Minibinder edits against an oomycete CENP-V/GFA domain-containing protein

The binder covered a largely nonpolar stretch of the target's strands, along with a short helix near the C-terminus and several flanking loops that carried charged residues. The target was a CENP-V/GFA domain-containing protein from Oomycota, possibly one domain of it, and the binder was a three-helix minibinder of 64 residues. All structures and outcomes here were computed predictions, with no assay behind them.

Target sequence: MDKTVVSHSGACHCKRVKFEFDAEGDLVAFDCNCSICAMKRNIHTIVPKTAFRLLEGEDVLTTYTFNTHIAKHKFCSVCGVATRFIARINPEAVGITIACIAPGTLNNVVVQTYDGRNLLSTVS

Starting binder sequence: QTMEEYYEEMKDKPGFRREADRMAENVMEQLRQNGVSDEDVERRRESYKKLIYEMLAAVLYNHQ

The two are predicted to dock like this:
């Protein structure tokens, strides 16, 4: 475990928001077609909150919530890039936008797609 | 019904489990194809299954 876990870094486009997180170099990411994820192109990897560290940019982060206001999407108020979110179902984890991760520590990213409309009929 | 209550109800239903397990095996196979060792895949399996179960429940909840 410890040999395969690395410190990944990432940022928003303007670099005002900077972060680190610990995970394997082979990441698993999730691509959901719900409206917010589709509109933000929020393909994300999920790690425990304890593995994530915000380094800079708290002062420019805006939090967007909707509906029940429990899920929290963080974006840079200057460049508009969403860097992470906290999902309602797992508040002890953080979803990190894979497009914001610096590529130097990435070996591979495996993407699992979720199509909610088709999945409802399949899981019945 | 809350999303958490929905997850607890759905995670043991056969159709849900079948789809979530299929997704988990697909992820594990892709990791292997990318060169991740069988030992490393097995070490990660349960944490990725948990994430996949949670994500499937969240997606279904939001599409109701």
């Amino acid at each position: 475990m410890d040999k395969t876990v690395v410190s990944h870094s990432g940022a928003c486009h303007c670099k005002r928001v900077k972060f680190e997180f610990d995970a394997e170099g082979d990441l698993v990411a999730f691509d959901c077609n719900c409206s917010i994820c589709a509109m933000k192109r929020n393909i994300h990897t999920i790690v425990p909150k304890t593995a994530f560290r915000l380094l800079e940019g708290e002062d420019v982060l805006t939090t967007y919530t909707f509906n029940t206001h429990i899920a929290k999407h963080k974006f840079c108020s200057v460049c508009g890039v969403a860097t992470r979110f906290i999902a309602r179902i797992n508040p002890e984890a953080v979803g990190i936008t894979i497009a914001c991760i610096a590529p130097g520590t990435l070996n591979n990213v495996v993407v699992q797609t979720y199509d909610g409309r088709n999945l409802l009929s399949t899981v019945s | 019904q809350t999303m958490e209550e929905y997850y607890e109800e759905m995670k043991d239903k056969p159709g849900f489990r079948r789809e979530a397990d299929r997704m988990a095996e697909n992820v594990m196979e892709q990791l292997r194809q990318n060169g991740v060792s069988d030992e490393d895949v097995e070490r990660r399996r349960e944490s990725y299954k948990k994430l996949i179960y949670e994500m499937l429940a969240a997606v279904l909840y939001n599409h109701q």

At the outset, the binder's second and third helices lay across target V28, F30, Y114 and L119, while its first helix reached target R88 and I89. Each step edited the best binder so far, called the parent sequence, and was compared with it. Edits were dropped unless noted as kept.

L51K, in the third helix, was computed to be unfavorable. The leucine had rested against target F30 and I46, whereas the lysine formed a salt bridge with target E24. The ion pair apparently did not make up for the lost nonpolar packing.

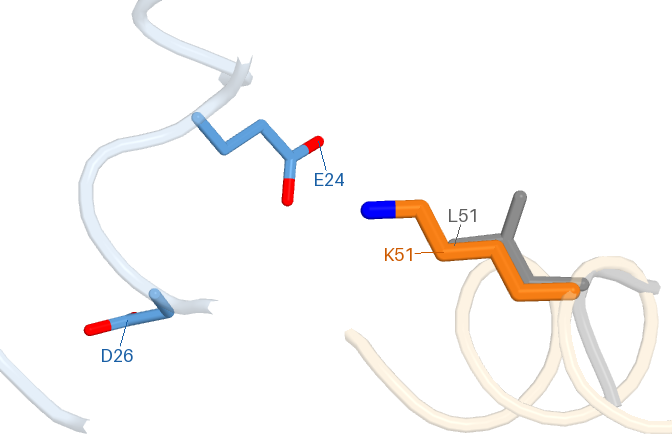
L51K near target E24 and D26, with the old binder laid onto the new pose; old side chains are gray, new ones orange and target residues blue. In every panel, a dashed line is a polar contact in that particular model; the description keeps to bonds found in a majority of the models.

Q30E+L60M was also computed to be unfavorable. In the second helix, the glutamate kept the glutamine's contact with target V110 but put a charge beside it. In the third, the methionine retained target L119, L120 and V123 and added Y114. Binder M23 lost Y114, however, and the first helix lost contacts with target R88 and I89. Neither edit could be blamed individually.

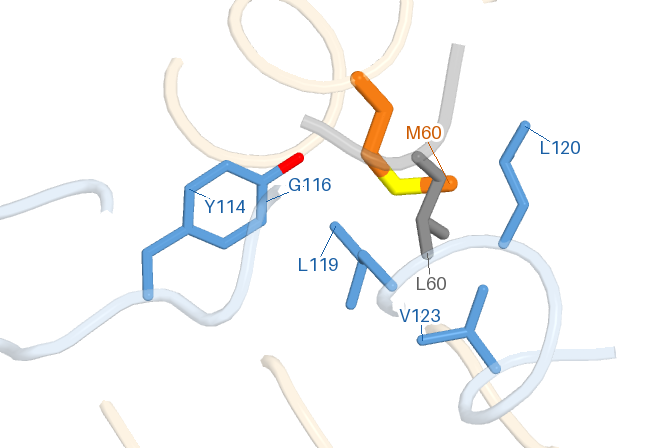
L60M with target Y114, G116, L119, L120 and V123.

For E19R+E54I, the computed effect was unfavorable. Reversing the charge at binder position 19, in the second helix, preserved contact with target L119 and V123 but not T122. In the third helix, isoleucine still lay against target I89 and N90 but lacked the glutamate's hydrogen bond to N90. Either loss might have mattered.

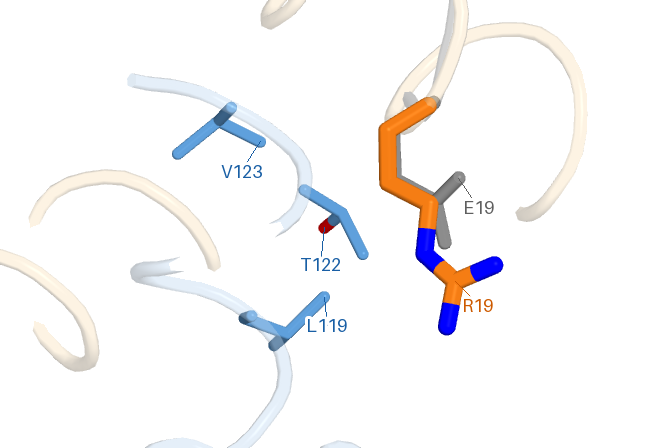
E19R with target L119, T122 and V123.

L51G was computed to be unfavorable, and the variant had no reliably placed complex. Glycine removed the side chain that had covered target F30 and I46, and it also tends to weaken helices, so both packing and fold may have suffered.

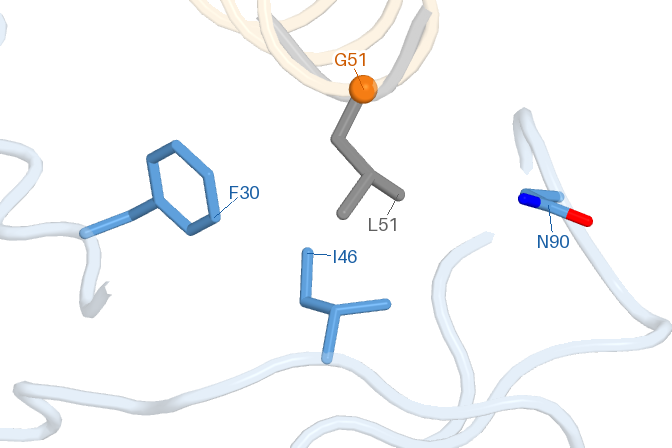
L51G laid onto the parent's pose, with target F30, I46 and N90.

G15A, early in the second helix, came out unfavorable in the computation. The glycine had only grazed target V123 and S124. Alanine pressed against T122 and V123, the binder shifted, and its contacts from M3 to target R88, Y7 to I89 and M23 to L119 disappeared. Even a methyl group seemed too much for this close approach.

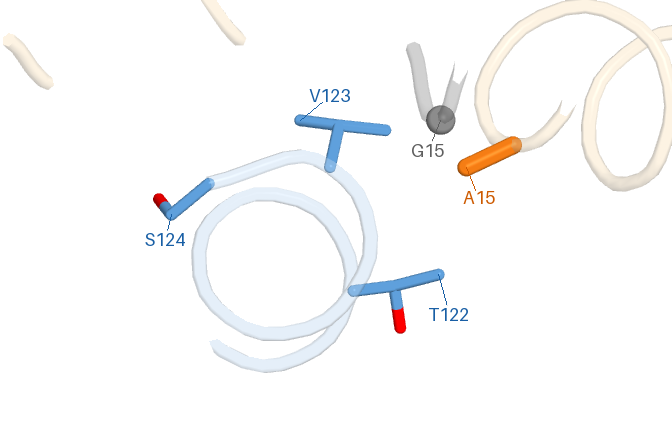
G15A with target T122, V123 and S124.

Q30H+N34Q was computed to be strongly unfavorable. The original residues, late in the second helix, had touched target V110 and N108 respectively. The variant's placement was too uncertain to show whether the histidine ring or the longer amide was responsible.

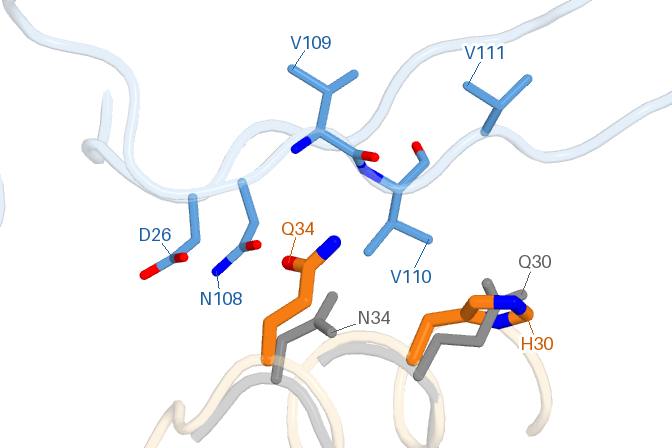
Q30H+N34Q laid onto the parent's pose, with target D26 and N108 through V111.

M55K+H63V, both in the third helix, was computed to be roughly neutral. The lysine's long aliphatic stem kept the methionine's contacts with target F30 and Y114, and it hydrogen-bonded to target H44, which the methionine had simply touched. The valine retained target G116 and traded R117 and a hydrogen bond to N33 for contact with L120. Gains and losses may have cancelled.

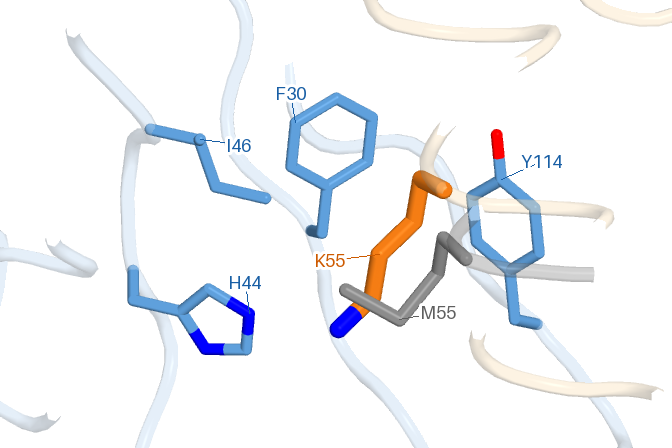
M55K with target F30, H44, I46 and Y114.

The computation found L51F unfavorable. Phenylalanine stayed against target I46 but lost F30. Being nonpolar was evidently not enough here, and the rigid ring probably fitted less well than leucine's branched tip.

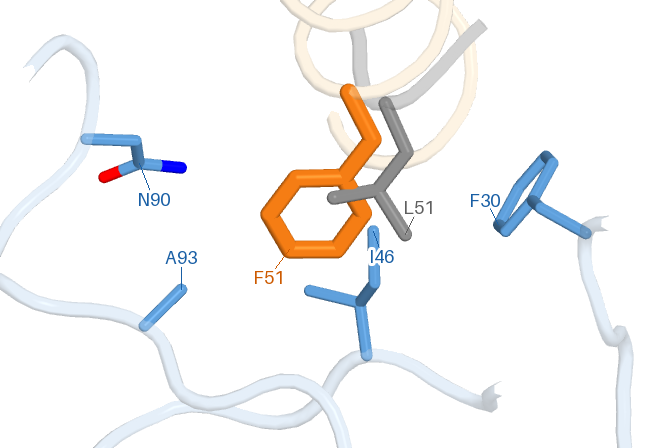
L51F with target F30, I46, N90 and A93.

Q30M+I52M made little computed difference. Binder M30 reached target V111 as well as V110. In the third helix, M52 stayed on target F30, although the backbone hydrogen bond from that position to target Y114 was gone. Contacts elsewhere were both gained and lost, and the flexible pair seemed merely tolerated.

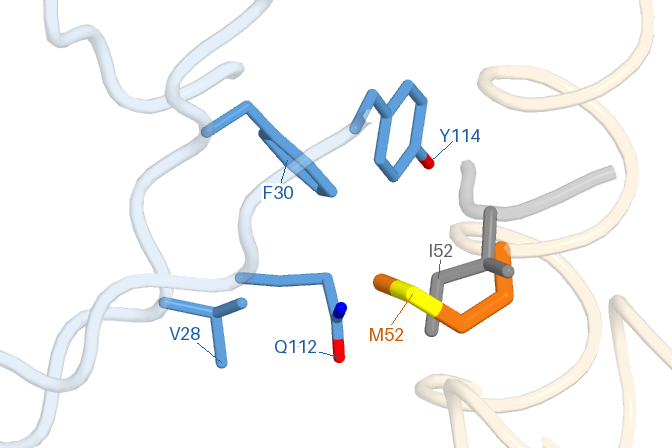
I52M with target V28, F30, Q112 and Y114.

I52L+L60Y was computed to be unfavorable, with no dependable binding arrangement. The leucine changed the branching of a side chain that had met target F30, and the tyrosine put a large ring where leucine had nestled among target L119, L120 and V123. Crowding was plausible but could not be established.

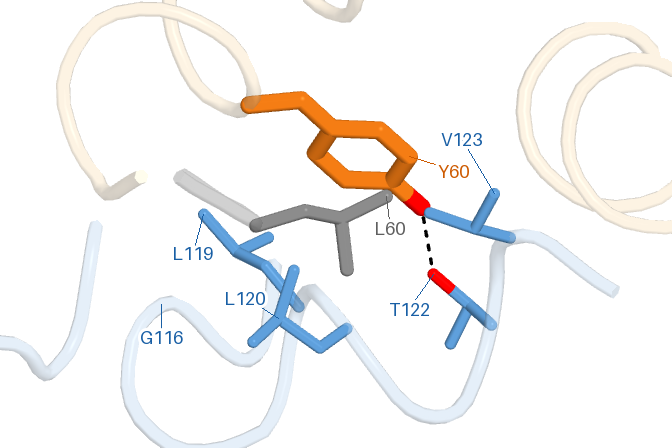
L60Y with target G116, L119, L120, T122 and V123.

A strongly unfavorable result was computed for E19P+I52R, and again the binder could not be placed with confidence. Proline may have disrupted the second helix where the glutamate had met the target's C-terminal helix, while arginine brought a charge to the spot against target F30. Either could have sufficed.

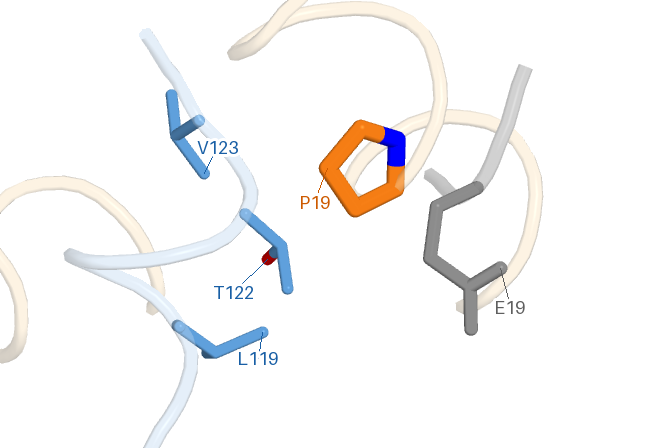
E19P with target L119, T122 and V123.

M23E+L51M+V59I was computed to be unfavorable. Binder M23, midway along the second helix, had spanned target Q112, Y114 and L119, but glutamate touched only Y114. Binder M51 held target F30 and lost I46. In the third helix, I59 added target L119 to the valine's contacts with C32 and Y114. Thinner packing at the first two positions probably outweighed that gain.

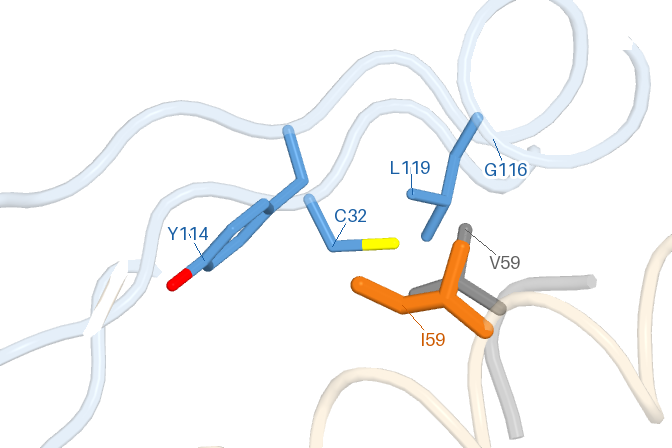
V59I with target C32, Y114, G116 and L119.

N26D+N34V, in the second helix, was computed to be favorable. Binder position 26 only brushed target Q112, before and after. The valine kept the asparagine's contact with target N108 and added V110, and the backbone of binder M23 gained a hydrogen bond to Q112. A small nonpolar group may have suited this edge, though neither edit was tested alone. Both were kept in the new parent sequence.

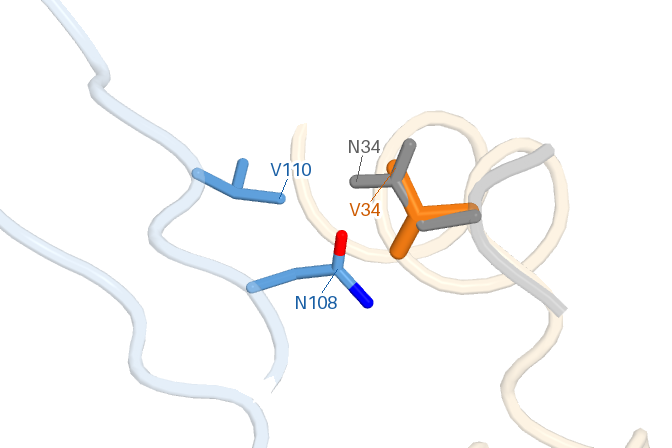
N34V with target N108 and V110.

V36A+R44M proved unfavorable in the computation. Binder V36, in the loop before the third helix, had touched target D26. Binder R44, in that helix, had formed a salt bridge with target E24 and a hydrogen bond to the backbone of target D26. Both replacements touched target M1 instead, and binder M23 lost target Q112 and L119. The pair probably removed an anchor on this acidic edge.

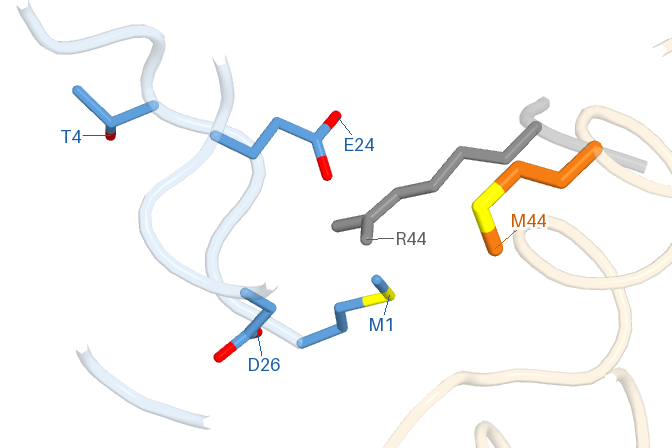
R44M with target M1, T4, E24 and D26.

L31M, in the second helix, was computed to be strongly unfavorable. The methionine kept the leucine's contacts with target V28 and V110 and extended to target D26. Elsewhere, binder F16 gained a backbone hydrogen bond with target V123, among other additions, while binder Y7 lost target I89, and binder M23 lost target L119 and its hydrogen bond to Q112. These mixed changes did not explain so large a drop.

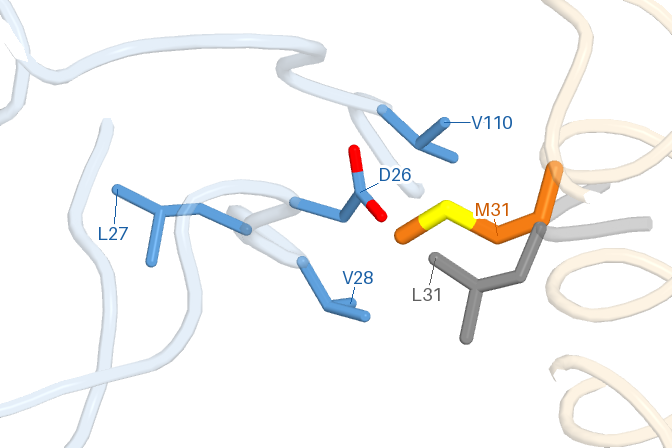
L31M with target D26, L27, V28 and V110.

Y48L, in the third helix, was computed to be favorable and was kept. Both side chains rested on target V28, and binder V34 actually lost target V110, so no added contact accounted for the gain. The smaller leucine may simply have fitted better over the valine.

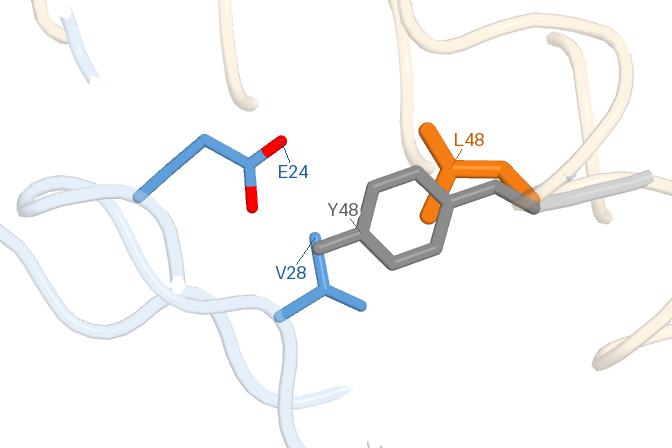
Y48L with target E24 and V28.

For E4Y+M23N+E54L, the computed outcome was strongly unfavorable. In the first helix, tyrosine gave up the salt bridge to target R88 and scarcely reached I89. The short, polar asparagine lost target L119 and only skimmed Q112 and Y114. The leucine stayed against target I89 and N90 without the hydrogen bond. Three sites weakened together, so their shares were unknown.

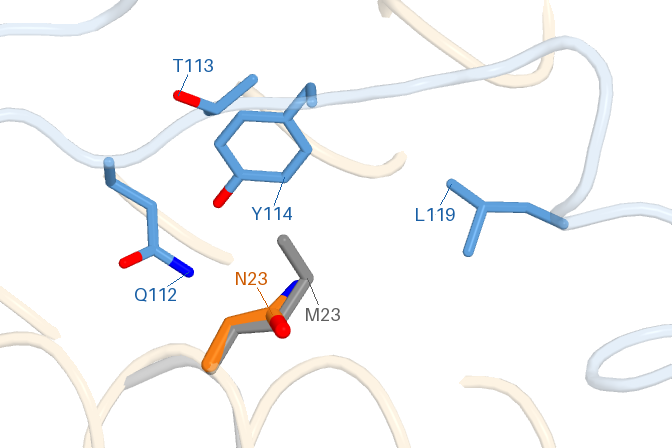
M23N with target Q112, T113, Y114 and L119.

D12N+L31M+L56I was computed to be favorable, and all three edits were kept. Binder position 12, in the first helix, made no lasting target contact with either residue. In the third helix, isoleucine touched target L119 as leucine had. Binder M31 now met only target V28, losing V110. Binder F16 gained the backbone hydrogen bond with target V123, M3 reached target I70 and E19 reached target T122, while a few other contacts lapsed. L31M alone had been strongly unfavorable before Y48L, so its effect may have depended on its neighbors, or the other two edits may have outweighed it.

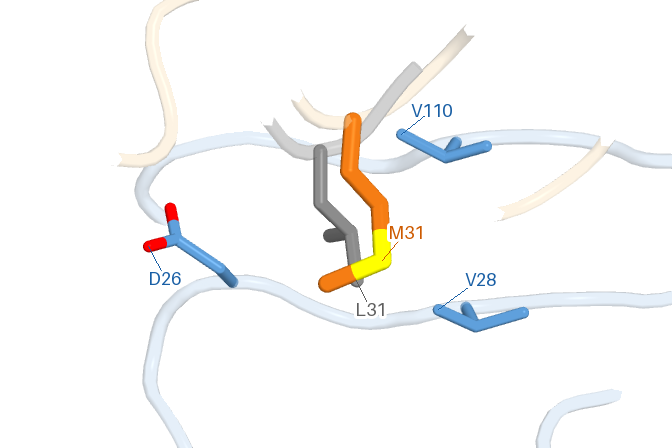
L31M with target D26, V28 and V110.

That variant was the best overall. It carried D12N+N26D+L31M+N34V+Y48L+L56I, was computed to be far more favorable than the starting binder, and had a confidently predicted interface.

Final binder sequence: QTMEEYYEEMKNKPGFRREADRMAEDVMEQMRQVGVSDEDVERRRESLKKLIYEMIAAVLYNHQ

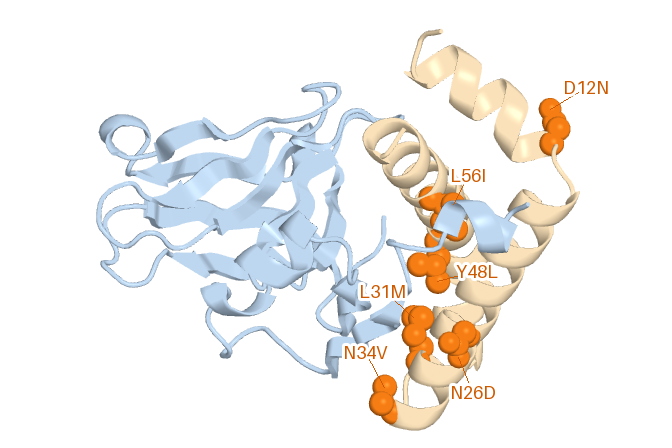
The whole final complex, with the target pale blue, the binder pale orange and side chains that differ from the start as orange spheres.

The predictions favored well-fitted aliphatic side chains over the target's nonpolar strands. Binder L51 bridged target F30 and I46, and lysine, glycine and phenylalanine each did worse there. Leucine was preferred to tyrosine at binder position 48, over target V28. Binder M23, I52 and M55 covered the patch around target F30 and Y114, while I56, V59 and L60 met the target's C-terminal helix, where glycine at binder position 15 did better than alanine.

At the rim, the favored designs kept complementary polar partners: binder E4 for target R88, R44 for E24 and the backbone of D26, and E54 for N90. They also carried binder D26 and V34, near target Q112 and N108. This evidence came from combined edits and was less certain, as was the case against proline at binder position 19, short polar residues at 23, arginine at 52 and tyrosine at 60. Overall, the predictions argued against trading central packing for charge, or adding bulk where the binder already sat close.